# Tuning a Minibinder Against a Bacterial Glycosyltransferase

The surface covered by this minibinder comprised a helix, a strand and neighbouring loops of a bacterial glycosyltransferase, with hydrophobic and charged side chains lying close together.

Target sequence: MRRARIVIIAKAPIGGFAKTRLIPALGRDGTARLARRMLEHAAHTALHADVGPVELCVTPSPADPVWTTLGLPERLAWSAQGDGDLGMRMARAASRATDAGEEVILIGTDCPGLTAQHLRDAAAALAHHDAAIVPTVDGGYALLALRRFHTSLFEHMPWSTDGVAFETLCRIGRLGWHASTARPLHDIDEPADLAWLPADWQDAMGLSRSSTLHTPPANERKRR

Starting binder sequence: MKFKEIDENADFTLEEVLKKYGIDPDKYLVIPLSKTTEKVDVYGAYVRDENGKLSIYVIEIKK

Computed backbone of the complex, before any changes:
Amino acid sequence: MRRARIVIIAKAPIGGFAKTRLIPALGRDGTARLARRMLEHAAHTALHADVGPVELCVTPSPADPVWTTLGLPERLAWSAQGDGDLGMRMARAASRATDAGEEVILIGTDCPGLTAQHLRDAAAALAHHDAAIVPTVDGGYALLALRRFHTSLFEHMPWSTDGVAFETLCRIGRLGWHASTARPLHDIDEPADLAWLPADWQDAMGLSRSSTLHTPPANERKRR
Amino acid sequence: MKFKEIDENADFTLEEVLKKYGIDPDKYLVIPLSKTTEKVDVYGAYVRDENGKLSIYVIEIKK
Repeated sequence: MRRARIVIIAKAPIGGFAKTRLIPALGRDGTARLARRMLEHAAHTALHADVGPVELCVTPSPADPVWTTLGLPERLAWSAQGDGDLGMRMARAASRATDAGEEVILIGTDCPGLTAQHLRDAAAALAHHDAAIVPTVDGGYALLALRRFHTSLFEHMPWSTDGVAFETLCRIGRLGWHASTARPLHDIDEPADLAWLPADWQDAMGLSRSSTLHTPPANERKRR
Repeated sequence: MKFKEIDENADFTLEEVLKKYGIDPDKYLVIPLSKTTEKVDVYGAYVRDENGKLSIYVIEIKK
């Protein structure tokens, strides 16, 4: 069985830099702490899946001192995202893996519901499919696994729209490829999404109910 | 609306469920989803509303 490299596309979990749409609900520091926890969770989940090498593909570059402050596992490979839009960055990482003879599983850090089993299932799906995708309910995807690379999956993609997973699936079909598609997951980008965090994360953050004792000081009862 | 779940029992085919909920497979992308158990068939339907906004229906049909 070919090894599948898991590439985690990640932004440094710094206040004001990562997940800024959560700041109204969590404050700047709370948002940074959640972003850090999500990144650490993604890295540990990927290693626990045990399907192949785990690569953290990051911005800012791996040379930035910020990465030394995080206590990430040592068993990670590191790469820079480089320049360009999200599609160019993902295409660069994916083609590098496939050029080296590996299958590739691209994930972000926005989906704490993505499990080691999702990663193992995606890797196993590539035995019989050209691609595997775990969509998100907002219309993107949490995971795109590829047996082989094609630029059309990444170029001129309408990133930041609700049509990304749909367009990706259509392009896979136009290549004559077969995709395995999992049940959609929830990503965490906006205050309303916090209800989909694991229950123990919500408890630790004081989010388990809509009582005034658990409402962040800067939040109203319902965010817009 | 971006996400809807539909849960039906084994007496309904996919075609019958799609008709019941007004999902025309010729106008929408309907795909099988990977099963988490052997007891259900699961499908995703990408449905565009009149404003062009996509929603995802997840359709479970119990065997």

All structures and all shifts in binding were computed, and none was checked by experiment. Each trial mutated the best design so far, called the incumbent. The binder had 63 residues, so every higher residue number belongs to the target.

## Trial 1: E5D and L33A

Binder E5, in the first strand, formed a salt bridge with target R183, while loop residue L33 lay against T181, A182 and R183. When both were shortened, predicted affinity fell. The variant could not be placed reliably on the target. Reduced reach was a plausible cause, although the two effects could not be separated.

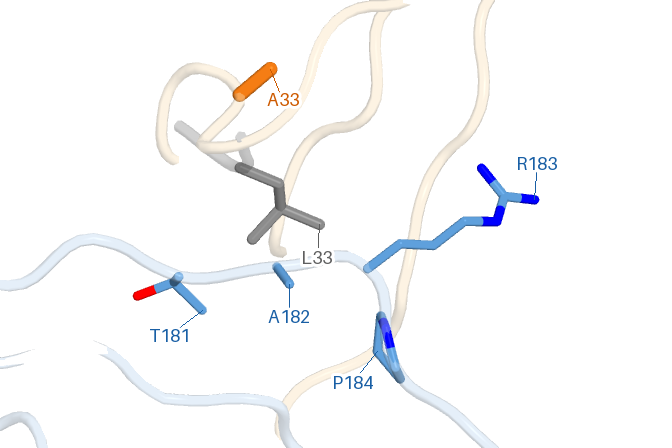
L33A near target T181, A182 and R183, with the variant laid onto the earlier pose, the old side chain gray, the new one orange and target residues blue. Here and below, any dashes link polar atoms that lie close in one sampled model; only those that persist from model to model count as bonds in the text.

## Trial 2: I56Q

Glutamine replaced I56, which rested on target P184 from the binder's fourth strand. The variant was inferior by the score. Its binding position was uncertain, but a polar amide probably made a poor partner for the nonpolar proline ring.

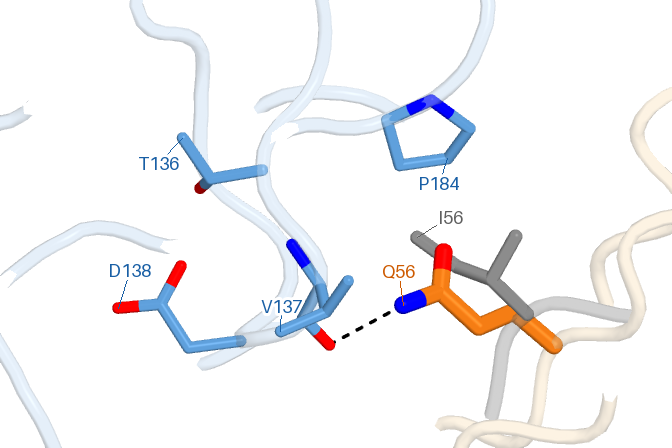
I56Q beside target V137 and P184.

## Trial 3: K35D

This mutation reversed the charge of K35, a binder loop residue with no consistent target contact. Predicted affinity rose sharply, and the variant became the incumbent. D35 lay against target R183, formed a salt bridge with it and hydrogen-bonded to its backbone, while binder E5 lost its own bridge to that arginine. Exchanging a like charge for a complementary one probably explained the gain.

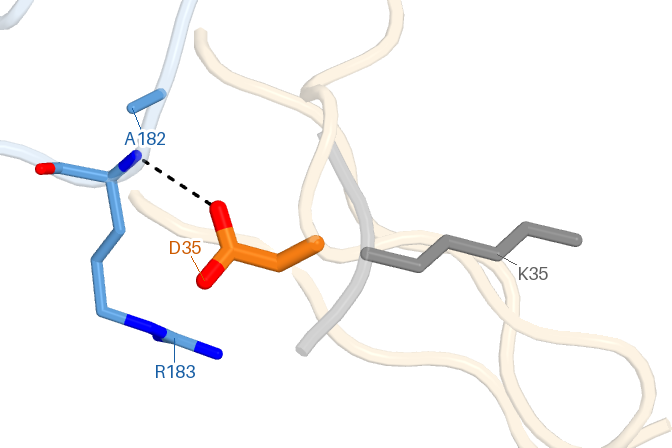
K35D beside target A182 and R183.

## Trial 4: S34V and L54S

Binder loop residue S34 hydrogen-bonded to the backbone of target T181, and L54, in the fourth strand, touched D162. With valine and serine in their places, predicted affinity fell steeply. V34 kept the bond between backbones but lost a second hydrogen bond, and S54 still touched D162. Despite new contacts from binder M1 and L29, D35 lost its hydrogen bond to R183 and binder R48 its salt bridge with D162. The thinner polar network may have been responsible, but neither mutation was tested alone.

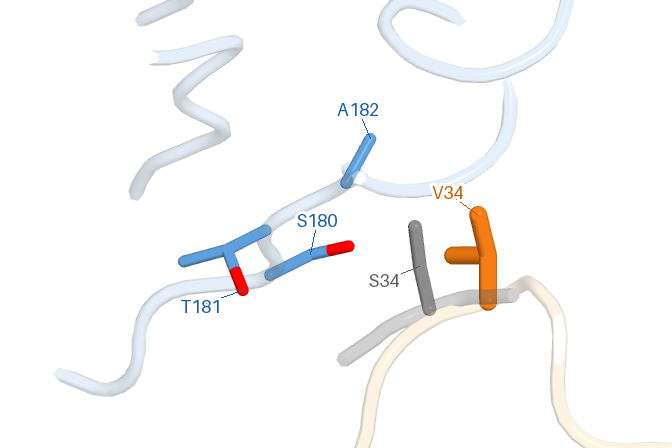
S34V beside target S180, T181 and A182.

## Trial 5: V58I

V58, in the binder's fourth strand, sat against target R183 and P184. Isoleucine, one carbon larger, proved inferior by the score. I58 retained only the P184 contact, although E5 regained its salt bridge. The extra bulk may have fitted poorly beside the arginine.

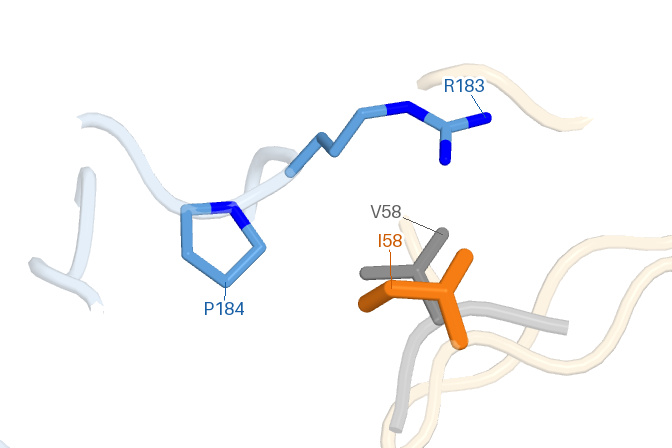
V58I beside target R183 and P184.

## Trial 6: L33V

In the incumbent, L33 covered target T181 and A182. Substituting valine brought a large fall in predicted affinity and left no dependable model of the complex. Valine is shorter and branches nearer the backbone, so leucine's reach probably mattered, a reading consistent with trial 1.

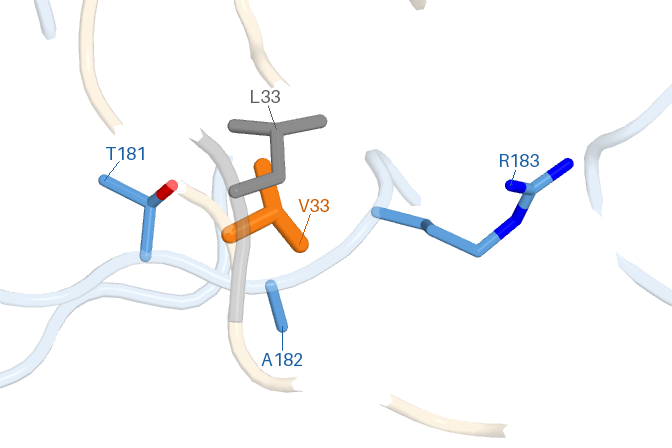
L33V beside target T181, A182 and R183.

## Trial 7: I31D

Aspartate replaced I31, which leaned on target T181 from the binder's second strand. The result was far inferior by the score. D31 made no lasting contact and the R48 salt bridge disappeared, although L54 now reached target F166. A carboxylate was probably costly to shield from water where a hydrocarbon had fitted.

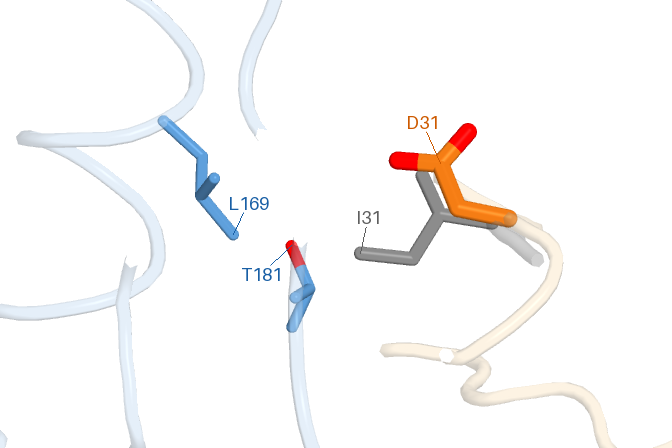
I31D near target L169 and T181.

## Trial 8: L29K

L29, also in the second strand, met F166 and L169 on the target helix. Predicted affinity fell with lysine at this position. K29 kept the F166 contact but lost L169, suggesting that a slender, charged chain covered the hydrophobic patch less fully.

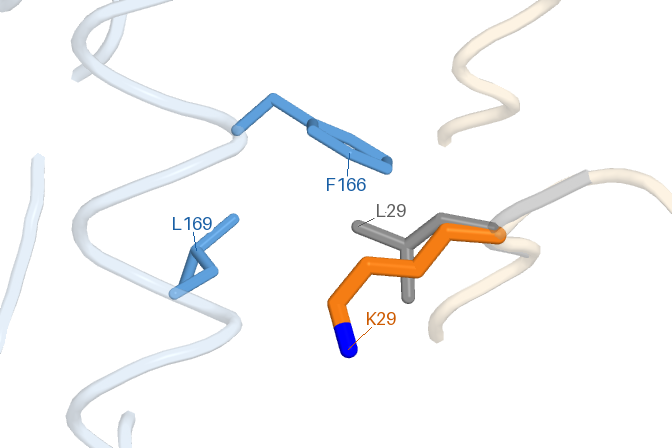
L29K beside target F166 and L169.

## Trial 9: V58W

Tryptophan took the place of the binder valine adjoining target R183 and P184. Predicted affinity fell markedly, and no trustworthy bound arrangement emerged. Together with the milder loss for isoleucine, this suggested that space at position 58 was limited.

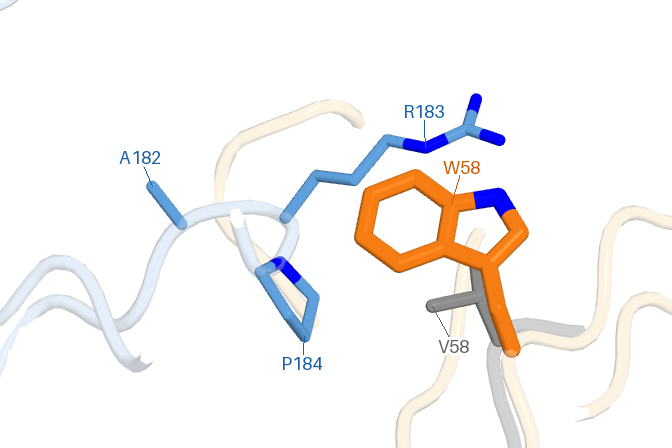
V58W near target A182, R183 and P184.

## Trial 10: D35Y

Binder D35 engaged both the side chain and the backbone of target R183. Its tyrosine variant was greatly inferior by the score. The new contacts could not be established, but a bulky, neutral ring would be unlikely to substitute for a compact carboxylate beside arginine.

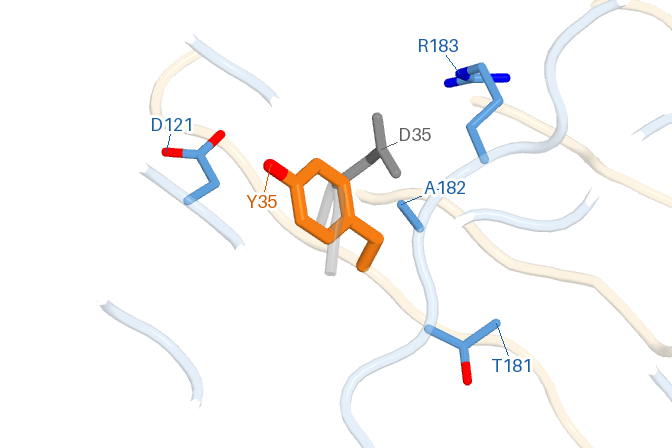
D35Y near target T181, A182 and R183, with the variant laid onto the earlier pose.

## Trial 11: Y46M

Y46, in the binder's third strand, rested against target F166. Changing it to methionine caused a steep fall in predicted affinity. The binder's placement became uncertain, perhaps because a flexible chain could not reproduce the contact between two aromatic rings.

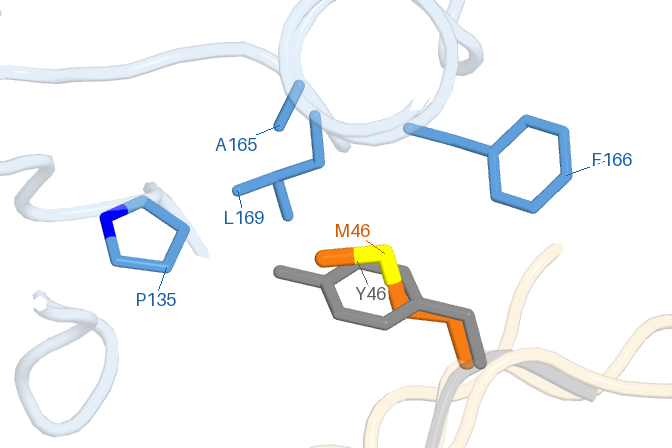
Y46M near target F166 and L169.

## Trial 12: D7K and E8A

Two acidic residues in the binder's first strand, neither in steady contact with the target, became lysine and alanine. Predicted affinity rose, and both mutations were carried forward. K7 lay against target P217 and made backbone hydrogen bonds with A218 and E220, while A8 only grazed E220. E5 also met P217, paired with the backbone of A218 and recovered its salt bridge to R183, as D35 lost its own. Strand pairing with the target's C-terminal segment probably supplied the gain, which could not be assigned to either mutation alone.

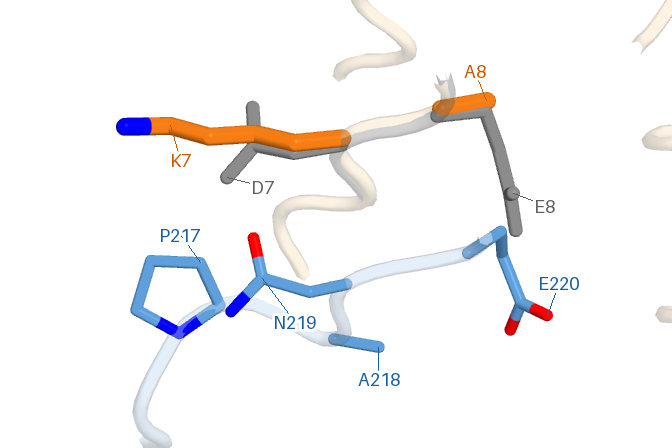
D7K and E8A beside target P217 to E220, with the old binder laid onto the new pose.

## Trial 13: F3I and Y46L

F3, in the binder's first strand, touched target V137 and P184, while Y46 touched F166. Replacing both rings with aliphatic groups gave a design far inferior by the score, with no reliable binding position. The loss of broad aromatic surfaces was a likely cause, in keeping with Y46M, although the effect of F3I itself remained unknown.

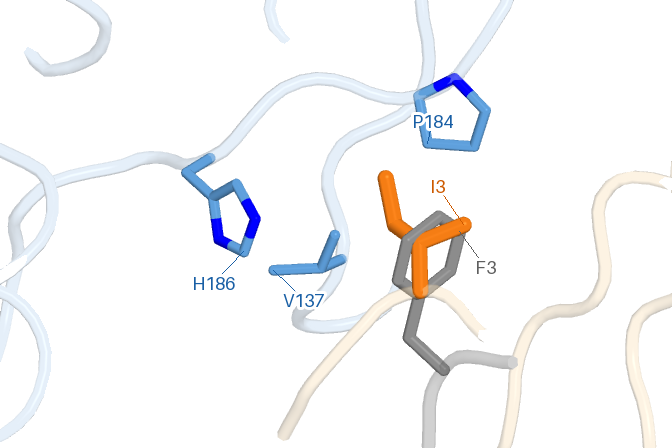
F3I near target V137, P184 and H186.

## Trial 14: L29Y and I31Y

Tyrosines replaced binder L29, which contacted target F166 and L169, and I31, which contacted T181. Predicted affinity fell. Both rings kept the same partners and D35 regained its salt bridge, so the contacts did not explain the loss.

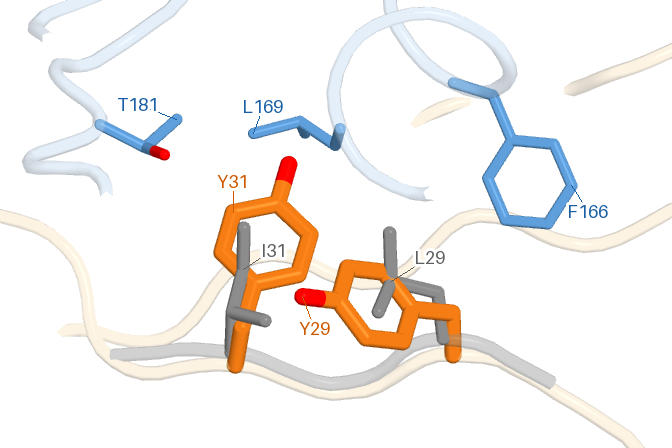
L29Y and I31Y beside target F166, L169 and T181.

## Trial 15: L54P

Proline was introduced at binder L54, next to target D162. A large fall in predicted affinity followed, even though P54 still touched D162 and the D35 salt bridge returned. Proline restricts the backbone and lacks an amide hydrogen, so it may have disturbed the fourth strand. Losing leucine's nonpolar bulk could also have mattered, both here and in trial 4.

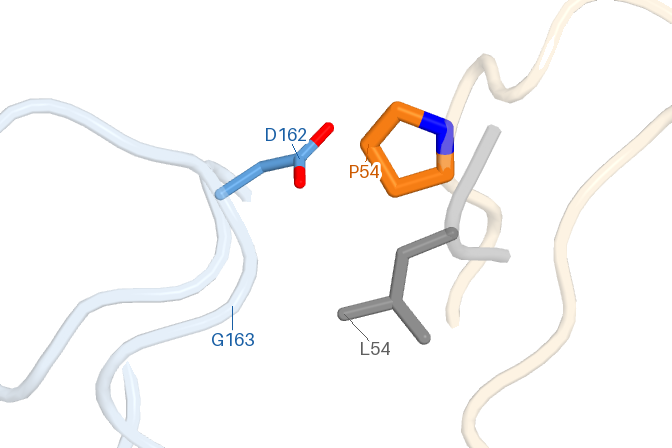
L54P beside target D162 and G163.

## Trial 16: I56L

Binder I56, which touched target V137 in the incumbent, was exchanged for its isomer leucine. The variant was superior by the score and became the incumbent. L56 settled against target P184, while binder M1 gained contacts with V137 and G139, and L54 with F166. L33 lost a contact with R183, and R48 its salt bridge. Unlike glutamine, leucine kept the position hydrophobic, and its different branching probably improved the surrounding fit.

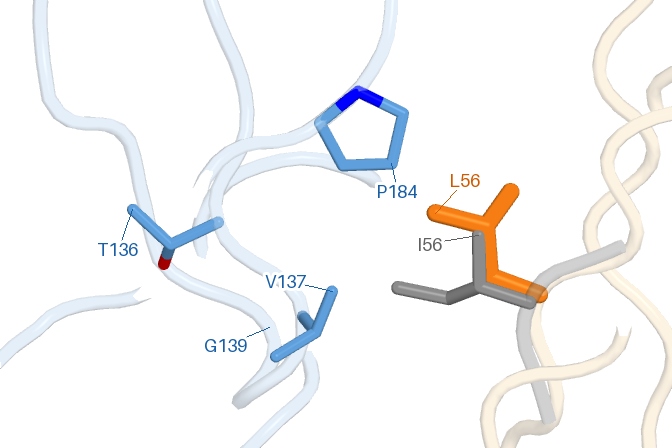
I56L near target V137, G139 and P184.

## Trial 17: K7Y

Tyrosine replaced binder K7, which touched target P217 and paired with the backbone of A218 and E220. Predicted affinity was essentially unchanged, and the incumbent stayed. Y7 only brushed R183 and E220, and binder E60 no longer lay against R183. The contacts did not explain why these losses were tolerated.

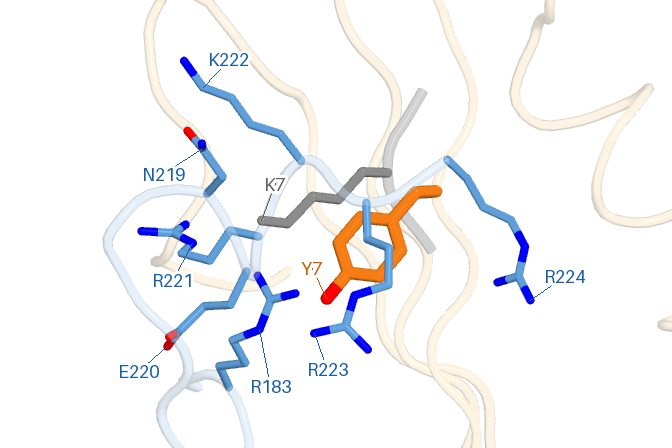
K7Y near target R183 and N219 to R224.

## Trial 18: K7R

The same lysine, with its contacts to target P217, A218 and E220, was changed to arginine. The two designs were about level by the score, and lysine was retained. R7 preserved the charge and the same interactions, plausibly because backbone pairing depends little on the tip of a side chain.

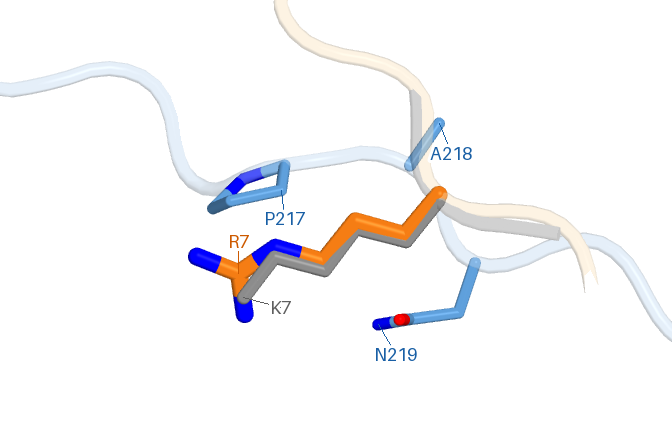
K7R beside target P217, A218 and N219.

## The Best Design

The best design carried D7K, E8A, K35D and I56L. Its predicted affinity was far above that of the starting binder, and its interface was modelled with confidence.

Final binder sequence: MKFKEIKANADFTLEEVLKKYGIDPDKYLVIPLSDTTEKVDVYGAYVRDENGKLSLYVIEIKK

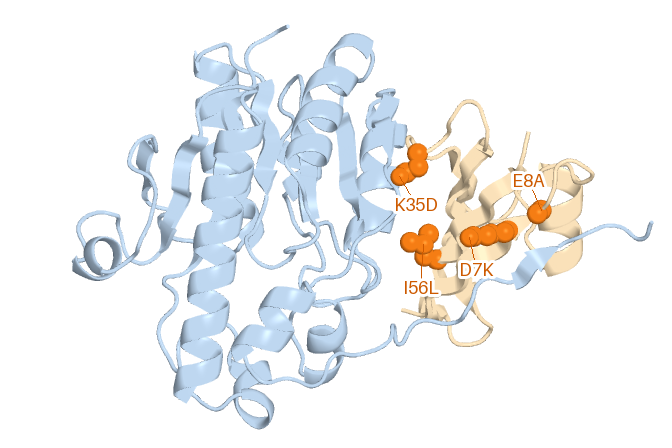
The final complex, with the target pale blue, the binder pale orange and side chains that differ from the start shown as orange spheres.

## What the Target Wanted from a Binder

The predictions favored closely fitted, largely hydrophobic side chains on the binder: L29 and aromatic Y46 against the target helix, I31 and L33 over T181, L54 beside D162 and F166, and L56 and a small V58 at P184. F3 covered V137 and P184, although it was never varied alone.

Among polar features, they favored aspartate at binder position 35 beside target R183, with S34 hydrogen-bonded to T181. Replacing the acidic pair at positions 7 and 8 was also favored and accompanied pairing with the target's C-terminal strand, while position 7 accepted lysine, arginine or tyrosine.

The changes predicted to be worth avoiding were charged or polar groups at 29, 31 and 56, paired tyrosines at 29 and 31, a shorter side chain at 33, a larger one at 58, loss of the acid at 35 or the ring at 46, and proline at 54.